# Fitting a minibinder to RsfS

How can a small protein cover a patch of aromatic and aliphatic side chains while accommodating the charged groups among them? This is the problem posed by a site on the ribosomal silencing factor RsfS from Mycoplasmatota, approached here with a 79-residue minibinder. All structures and binding effects described are computed, and only experiments could confirm them.

Target sequence: MTERLNRVVETLNKLLLMDVRVFDFRGSSPFFDYQVIASGKSERQVHAAIDHLLQAFPKDEIRHIEGRDQSRWLLFDLGEIIVHVLHKDEREYYQFEKLFIGKEVVESNIKDI

Starting binder: PPSRNRPPLYPLKYALLAVDPDEVTEEIIEDIVRIAREVLTEEEREEFDRLVEENEGASPKEQLEVIMAFIDRLYEEAQ

Backbone model:
Amino acid sequence: MTERLNRVVETLNKLLLMDVRVFDFRGSSPFFDYQVIASGKSERQVHAAIDHLLQAFPKDEIRHIEGRDQSRWLLFDLGEIIVHVLHKDEREYYQFEKLFIGKEVVESNIKDI
Amino acid sequence: PPSRNRPPLYPLKYALLAVDPDEVTEEIIEDIVRIAREVLTEEEREEFDRLVEENEGASPKEQLEVIMAFIDRLYEEAQ
Repeated sequence: MTERLNRVVETLNKLLLMDVRVFDFRGSSPFFDYQVIASGKSERQVHAAIDHLLQAFPKDEIRHIEGRDQSRWLLFDLGEIIVHVLHKDEREYYQFEKLFIGKEVVESNIKDI
Repeated sequence: PPSRNRPPLYPLKYALLAVDPDEVTEEIIEDIVRIAREVLTEEEREEFDRLVEENEGASPKEQLEVIMAFIDRLYEEAQ
């Protein structure tokens, strides 16, 4: 179980973002351990994730932030954890998590990772 | 697409890095192609479509490799 992954999930849940899903890539990707996906009902809700994640993580722990200017698909690169926050319409349209088939951590097991 | 602004290229790169080359399937390649075409500009899509056509006979692993290289090149050019 990783404290940083729990901190991401807690931050996203506090924002009441929808459909928070965690994908585990340990053993199949050399680039990161996890990707986390969540969606918001509005651009305002998606944008709020920027400030909350910046409050949850020191800037020297954030390798890259993408999407600060458009608030429809945000990416936070925290090193071993990649966080996506999308407007719900973009999430439904692109369905990019289909690329992660078989990697989802079921909700009941989040504490075990 | 739901927004007039195209989504950033960088999230697609990270999604592709998650795909295990030893587990990639034709179905996964089809999803990658669908998503990439929606993210790319018209000019980029024309080049991408040629790349996909040129590699239709390759294994899914080889197709992933060429698509990854294409996306990496576009990102480098955008900087």

Each mutant is built from and compared with the template, the best design so far. Mutations are always in the binder, and the partners a binder residue contacts always belong to the target.

## Helix 1 and its surroundings

Q: Binder Tyr14 touches target Phe32, Leu75 and Ile82 and hydrogen-bonds to Asp77 and, through its backbone, Gln35. Ala15 meets Phe96 and Phe100, Ala18 meets Phe25, Phe32 and Phe100, and Asp20 meets Ser28. What does Tyr14Leu + Ala15Leu + Ala18Leu + Asp20Glu do?

A: Computed binding goes down sharply. Leu14 retains only Leu75 and Ile82, Glu20 just grazes Ser28, and binder Glu23 loses its salt bridge to Lys103. Leu15 and Leu18 add bulk without finding new partners, so crowding is a possible cause.

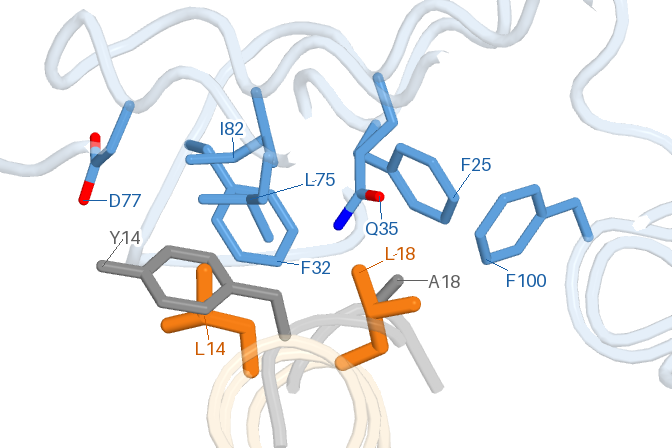
Tyr14Leu and Ala18Leu near target Phe25, Phe32, Leu75 and Asp77, with old side chains gray, new ones orange and target residues blue. Only one of the repeated predictions is pictured each time, with dashes for its possible hydrogen bonds; a bond that most other predictions lack is treated as absent in the text.

Q: Binder Pro11 rests on target strand residues Trp73 and Leu75, Tyr14 bonds to Asp77, and Leu17 covers Phe31 and Phe32. Met68, in helix 4, has no lasting partner. How does Pro11Val + Tyr14Ser + Leu17Ala + Met68Leu fare?

A: It is far inferior by the score. Val11 and Ala17 keep the same neighbors and Leu68 gains none, while Ser14 holds only the backbone bond to Gln35. Shrinking positions 14 and 17 probably sacrifices hydrophobic burial.

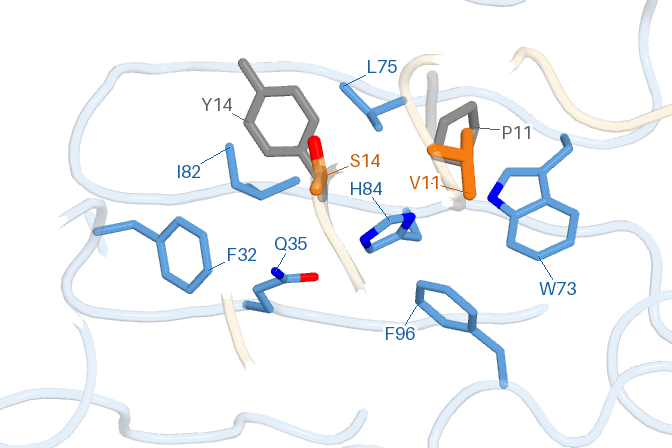
Tyr14Ser and Pro11Val beside target Gln35, Trp73, Leu75 and Ile82.

Q: Binder Pro1 touches target Tyr93, while Glu38 in helix 2 hydrogen-bonds to Tyr93 and touches Tyr94. Pro11 and Tyr14 share Leu75. What follows from Pro1Ile + Pro11Leu + Tyr14Met + Glu38Ile?

A: The mutant underperforms in silico. Leu11 reaches Phe96 and binder Asp31 gains a salt bridge to Lys98, but Met14 loses Phe32 and Asp77, Ile38 loses the hydrogen bond, and binder residues 1 and 2 disengage. No single mutation can be blamed.

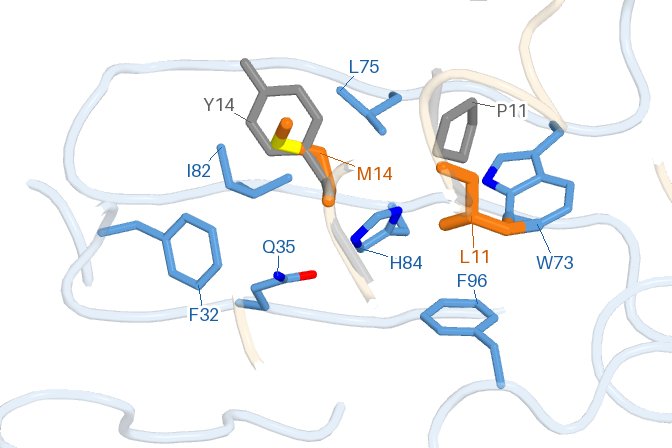
Tyr14Met and Pro11Leu with target Trp73, Leu75, Ile82 and Phe96.

Q: Binder Tyr10 lies across target His64, Glu66 and Leu75, Leu17 and Ala18 share Phe32, and Glu23 pairs with Lys103. What is the effect of Tyr10Phe + Leu17Ile + Ala18Val + Glu23Lys?

A: The calculation strongly disfavors it. Ile17 and Val18 keep their partners, but Phe10 loses Leu75, Asp20 leaves Ser28, and the salt bridge disappears. Both the charge reversal and the branched side chain at 18 may contribute.

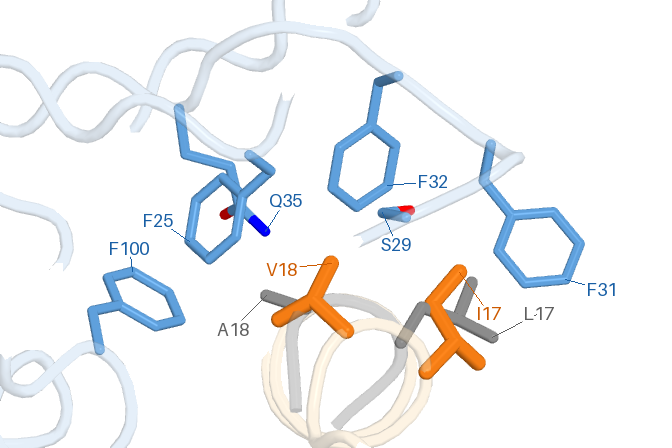
Ala18Val and Leu17Ile among target Phe25, Phe31, Phe32 and Phe100.

Q: Along helix 1, Pro8 touches target Glu66, Pro11 touches Trp73, Tyr14 bonds to Asp77, and Ala15 faces Phe96 and Phe100. How does Pro8His + Pro11Met + Tyr14His + Ala15Phe compare?

A: It is expected to be a weaker binder. His8 shifts to Trp73, Met11 adds Glu66 and Leu74, and Phe15 adds Ile37, Trp73 and His84. However, His14 keeps only Gln35 and Leu75, and the binder's N-terminus sheds contacts. The gains apparently fail to cover the costs.

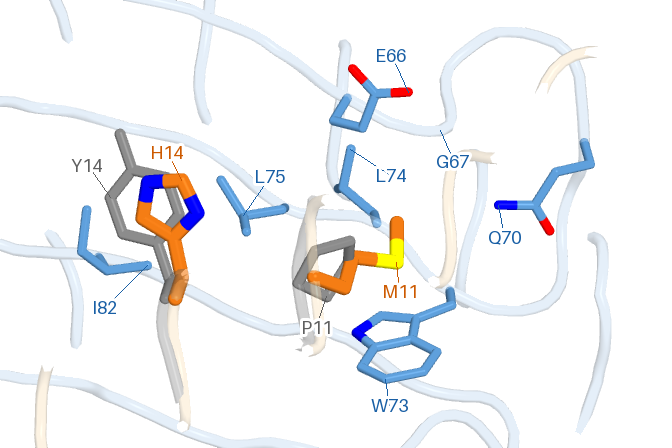
Tyr14His and Pro11Met near target Glu66, Trp73, Leu74 and Leu75.

Q: The methyl group of binder Ala18 sits among target Phe25, Phe32 and Phe100. What happens with Ala18Thr alone?

A: Computed binding goes down steeply. Thr18 touches the same rings, but the following binder loop loses its contacts with Ser28 and Lys103. A branched, partly polar side chain probably fits this nonpolar space poorly, and the Leu18 and Val18 mutants are also consistent with a size limit.

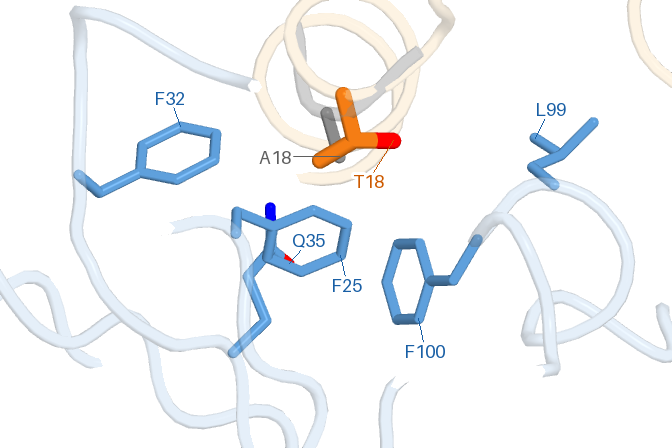
Ala18Thr with target Phe25, Phe32 and Phe100.

Q: Binder Tyr14 spans target Phe32, Leu75 and Ile82 and hydrogen-bonds to Asp77. What happens with Tyr14Ile alone?

A: This mutant outperforms the starting design in silico and becomes the template. Ile14 keeps Leu75, Ile82 and the backbone bond to Gln35, although it gives up Phe32 and Asp77, and Asp20 leaves Ser28. A compact aliphatic group may match these strand residues well enough to make the tyrosine's hydrogen bond dispensable.

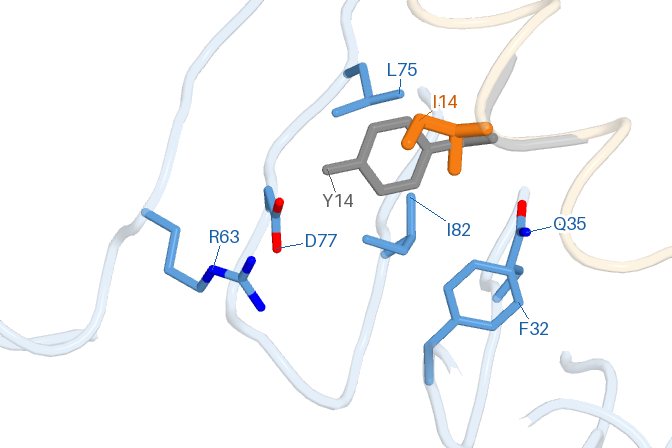
Tyr14Ile beside target Phe32, Gln35, Leu75, Asp77 and Ile82.

## The target's strands and neighboring aromatic rings

Q: Binder Ser3 touches target Arg72, Pro8 touches Glu66, Ile14 covers Leu75 and Ile82, and Glu38 bonds to Tyr93. Where does Ser3Val + Pro8His + Ile14Leu + Glu38Trp stand?

A: By the score, it is much inferior to the Ile14 template. Leu14 keeps its partners, His8 moves to Trp73, and Tyr10 gains a bond to Asp77. Trp38 loses the hydrogen bond and binder residues 1 to 3 lose contacts, so the cost may lie at the edge of the interface.

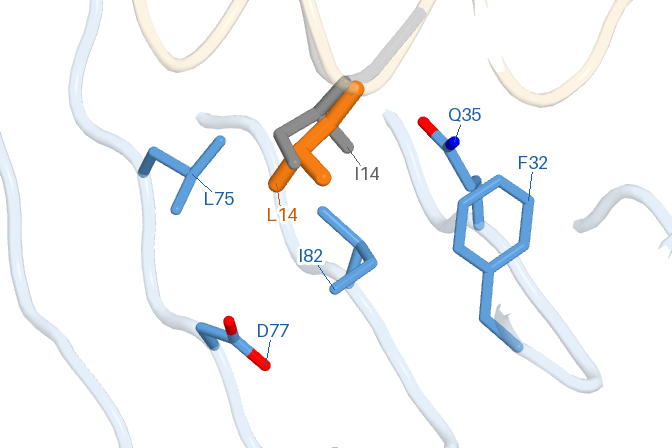
Ile14Leu near target Gln35, Leu75 and Ile82.

Q: Binder Pro8, at the start of helix 1, leans against target Glu66. What does Pro8Leu do by itself?

A: It is disfavored by the calculation. Leu8 trades Glu66 for Trp73 and Tyr94, while Pro1 leaves Tyr93 and Pro2 leaves Asp89 and Glu90. In this template, the rigid proline may help position the preceding loop.

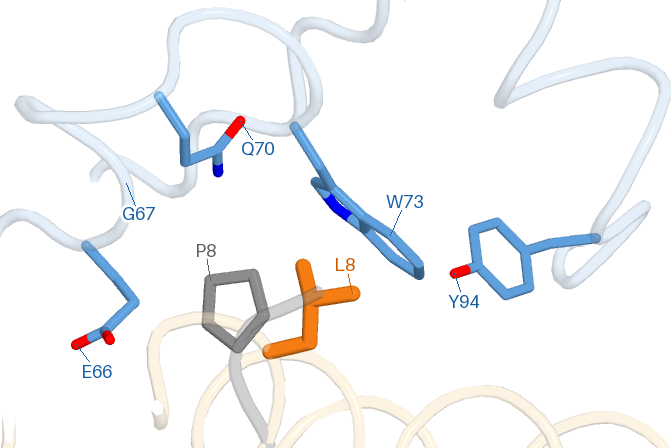
Pro8Leu with target Glu66, Trp73 and Tyr94.

Q: Binder Pro2 meets target Asp89, Glu90 and Tyr93, Tyr10 reaches Leu75, Leu17 covers Phe31 and Phe32, and Glu38 lies against Tyr93 and Tyr94. What comes of Pro2Ile + Tyr10Lys + Leu17Gly + Glu38Pro?

A: A much weaker binder is expected. Ile2 disengages, Lys10 loses Leu75, Gly17 only brushes Phe32, and Pro38 merely touches Tyr93. Proline, which lacks a backbone NH, may also disturb helix 2.

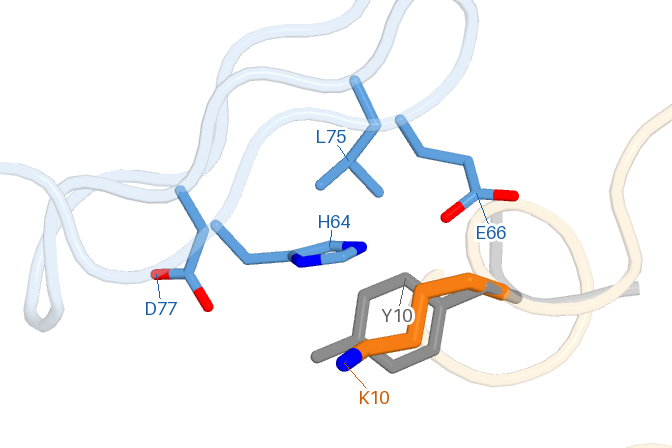
Tyr10Lys beside target His64, Glu66, Leu75 and Asp77.

Q: Binder Ala15 faces the target's helical residues Phe96 and Phe100. How does Ala15Tyr fare?

A: It underperforms by a wide margin in silico. Tyr15 adds Leu99, Tyr10 bonds to Asp77, and Asp31 forms a salt bridge with Lys98, so the contacts do not explain the drop. Fitting a long ring and its hydroxyl among nonpolar groups may be costly.

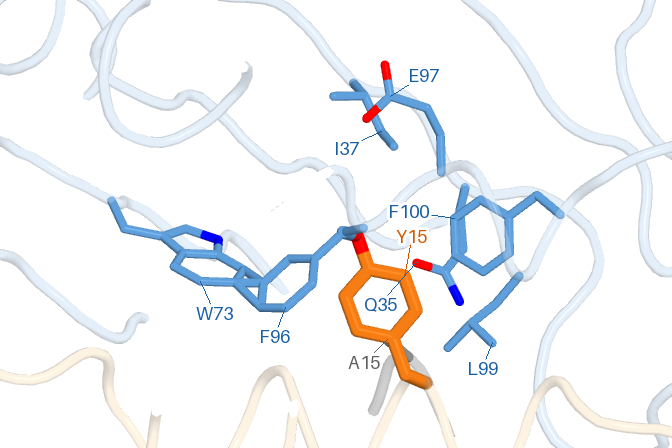
Ala15Tyr among target Trp73, Phe96, Leu99 and Phe100.

Q: Binder Ser3 contacts target Arg72, Tyr10 spans His64, Glu66 and Leu75, Leu17 meets Phe31 and Phe32, and Glu38 bonds to Tyr93. What results from Ser3Asp + Tyr10His + Leu17Ile + Glu38Gln?

A: Computed binding goes far down. His10 and Ile17 retain their neighbors, and Gln38 bonds to the Tyr93 backbone. Asp3 leaves Arg72 despite their opposite charges, and Pro1 and Pro2 lose contacts too, which may account for part of the decline.

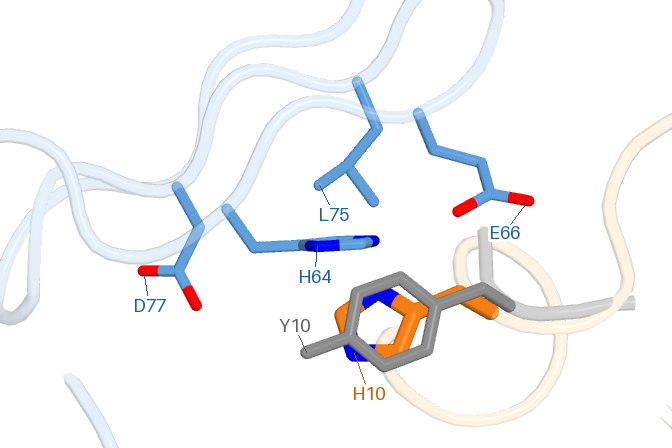
Tyr10His near target His64, Glu66, Leu75 and Asp77.

## The edge around target Tyr93

Q: In the binder's N-terminal loop, Pro2 lies against target Asp89, Glu90 and Tyr93. What is the effect of Pro2Asn?

A: The mutant is inferior by the score. Asn2 finds no stable partner, Pro1 leaves Tyr93, and Ser3 leaves Arg72. The proline ring plausibly holds this segment in a shape that suits the surface.

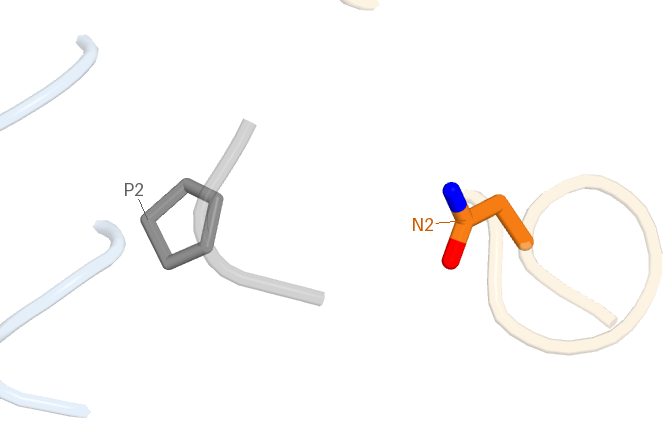
Pro2Asn, with the old binder overlaid on the new pose and no target residue near enough to draw.

Q: Binder Glu38 rests against target Tyr93 and Tyr94 and hydrogen-bonds to the former. What does the charge reversal Glu38Lys do?

A: Computed binding goes up, and Lys38 joins Ile14 in the template. It touches both tyrosines and bonds to the Tyr93 backbone, while Asp31 loses contact with Lys98. Lysine may suit this spot because its methylene chain can lie along the rings while its amine reaches a backbone carbonyl.

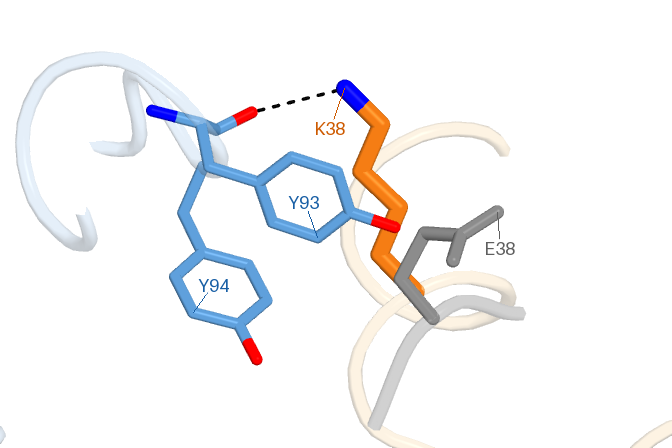
Glu38Lys beside target Tyr93 and Tyr94.

Q: Binder Pro1 also touches target Tyr93. How does Pro1Glu compare with the new template?

A: The calculation disfavors it. Glu1 makes no persistent contact, and Pro2 loses Glu90. A carboxylate probably replaces proline poorly against an aromatic ring, particularly near the target's acidic Asp89 and Glu90.

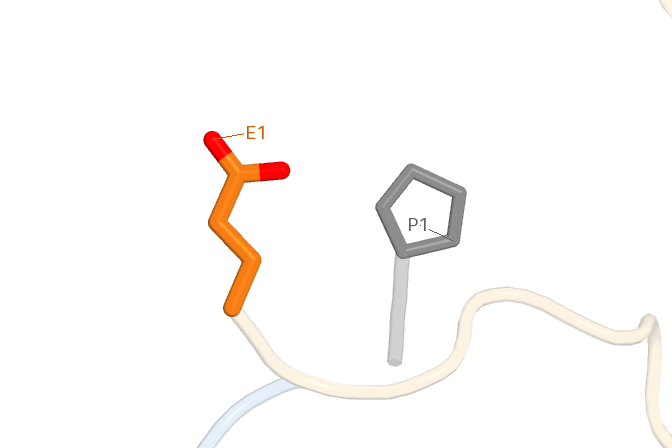
Pro1Glu, with the old binder superimposed on the new pose and no target residue within drawing range.

## Along helix 1, from target Trp73 to Phe32

Q: Binder Pro8 touches target Glu66, Ala15 faces Phe96 and Phe100, Leu17 covers Phe31 and Phe32, and Val39 in helix 2 meets Tyr94. What follows from Pro8Leu + Ala15Ile + Leu17Gly + Val39Met?

A: It is superior by the score, and all four mutations enter the template. Leu8, Ile15 and Met39 converge on Trp73, with Ile15 keeping Phe96 and Met39 keeping Tyr94. The Gly17 backbone bonds to Ser29, Tyr10 bonds to Asp77, and Ile14 reaches Phe32. Enclosing Trp73 may outweigh contacts lost by Pro1 and Pro2. Credit belongs to the combination, especially since Pro8Leu alone is disfavored.

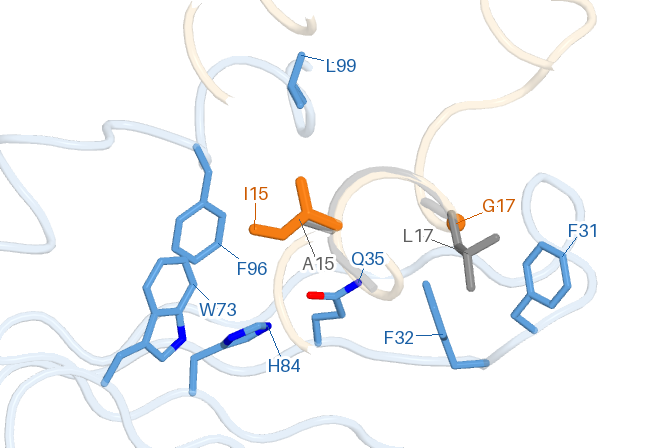
Ala15Ile and Leu17Gly with target Phe31, Phe32, Trp73 and Phe96.

Q: Binder Ala18 still nestles among target Phe25, Phe32 and Phe100. What happens with Ala18Gly?

A: Computed binding is essentially unchanged, and the template keeps alanine. Gly18 only skims the rings and Ile14 loses its bond to Gln35, but Ile15 gains Phe100, which may compensate.

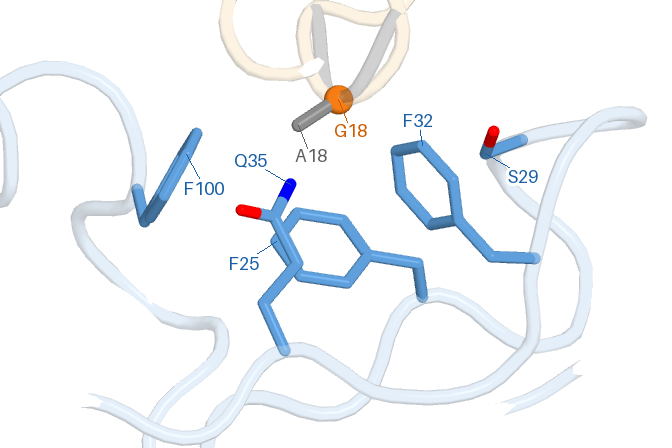
Ala18Gly near target Phe25, Phe32, Gln35 and Phe100.

Q: Binder Tyr10 now covers target His64, Glu66 and Leu75 and hydrogen-bonds to Asp77. How does Tyr10Asn fare?

A: It is expected to be a weaker binder. Asn10 touches only Glu66, although Ile15 gains Phe100 and Arg34 bonds to the Tyr94 backbone. Asparagine is probably too short to span the strands as tyrosine does.

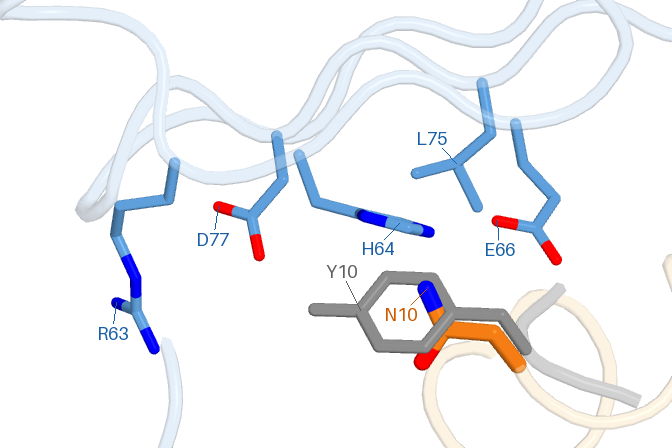
Tyr10Asn beside target His64, Glu66, Leu75 and Asp77.

## The whole interface

The best design carries Pro8Leu + Tyr14Ile + Ala15Ile + Leu17Gly + Glu38Lys + Val39Met. It is expected to be a far stronger binder than the starting design, and its interface is predicted with confidence.

Best design: PPSRNRPLLYPLKIILGAVDPDEVTEEIIEDIVRIARKMLTEEEREEFDRLVEENEGASPKEQLEVIMAFIDRLYEEAQ

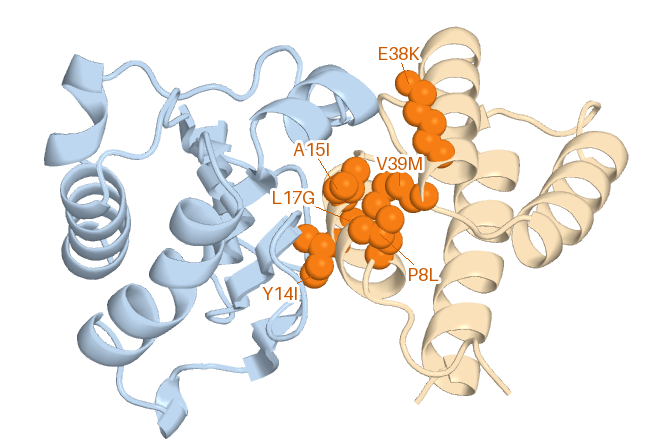
The complete complex, with the target pale blue, the binder pale orange and side chains that differ from the start as orange spheres.

The predictions favor a closely fitted, mostly nonpolar face on binder helix 1. Tyr10, Pro11 and Ile14 cover the strands around target Leu75, with Tyr10 also bonding to Asp77. Position 14 does better with isoleucine than with tyrosine, and position 18 calls for alanine or glycine among the target's phenylalanines. Binder Leu8, Ile15 and Met39 surround target Trp73 and are favored as a set together with Gly17. On helix 2, lysine is preferred to glutamate at 38, beside target Tyr93 and Tyr94, while the unmutated Ile32 and Ile35 cover target Leu99.

The predictions argue against enlarging binder position 18, placing tyrosine at 15, shortening Tyr10, or exchanging the N-terminal prolines for polar residues while that loop touches the target. Across this site, they appear to reward a matching side-chain shape more than added bulk or extra contacts.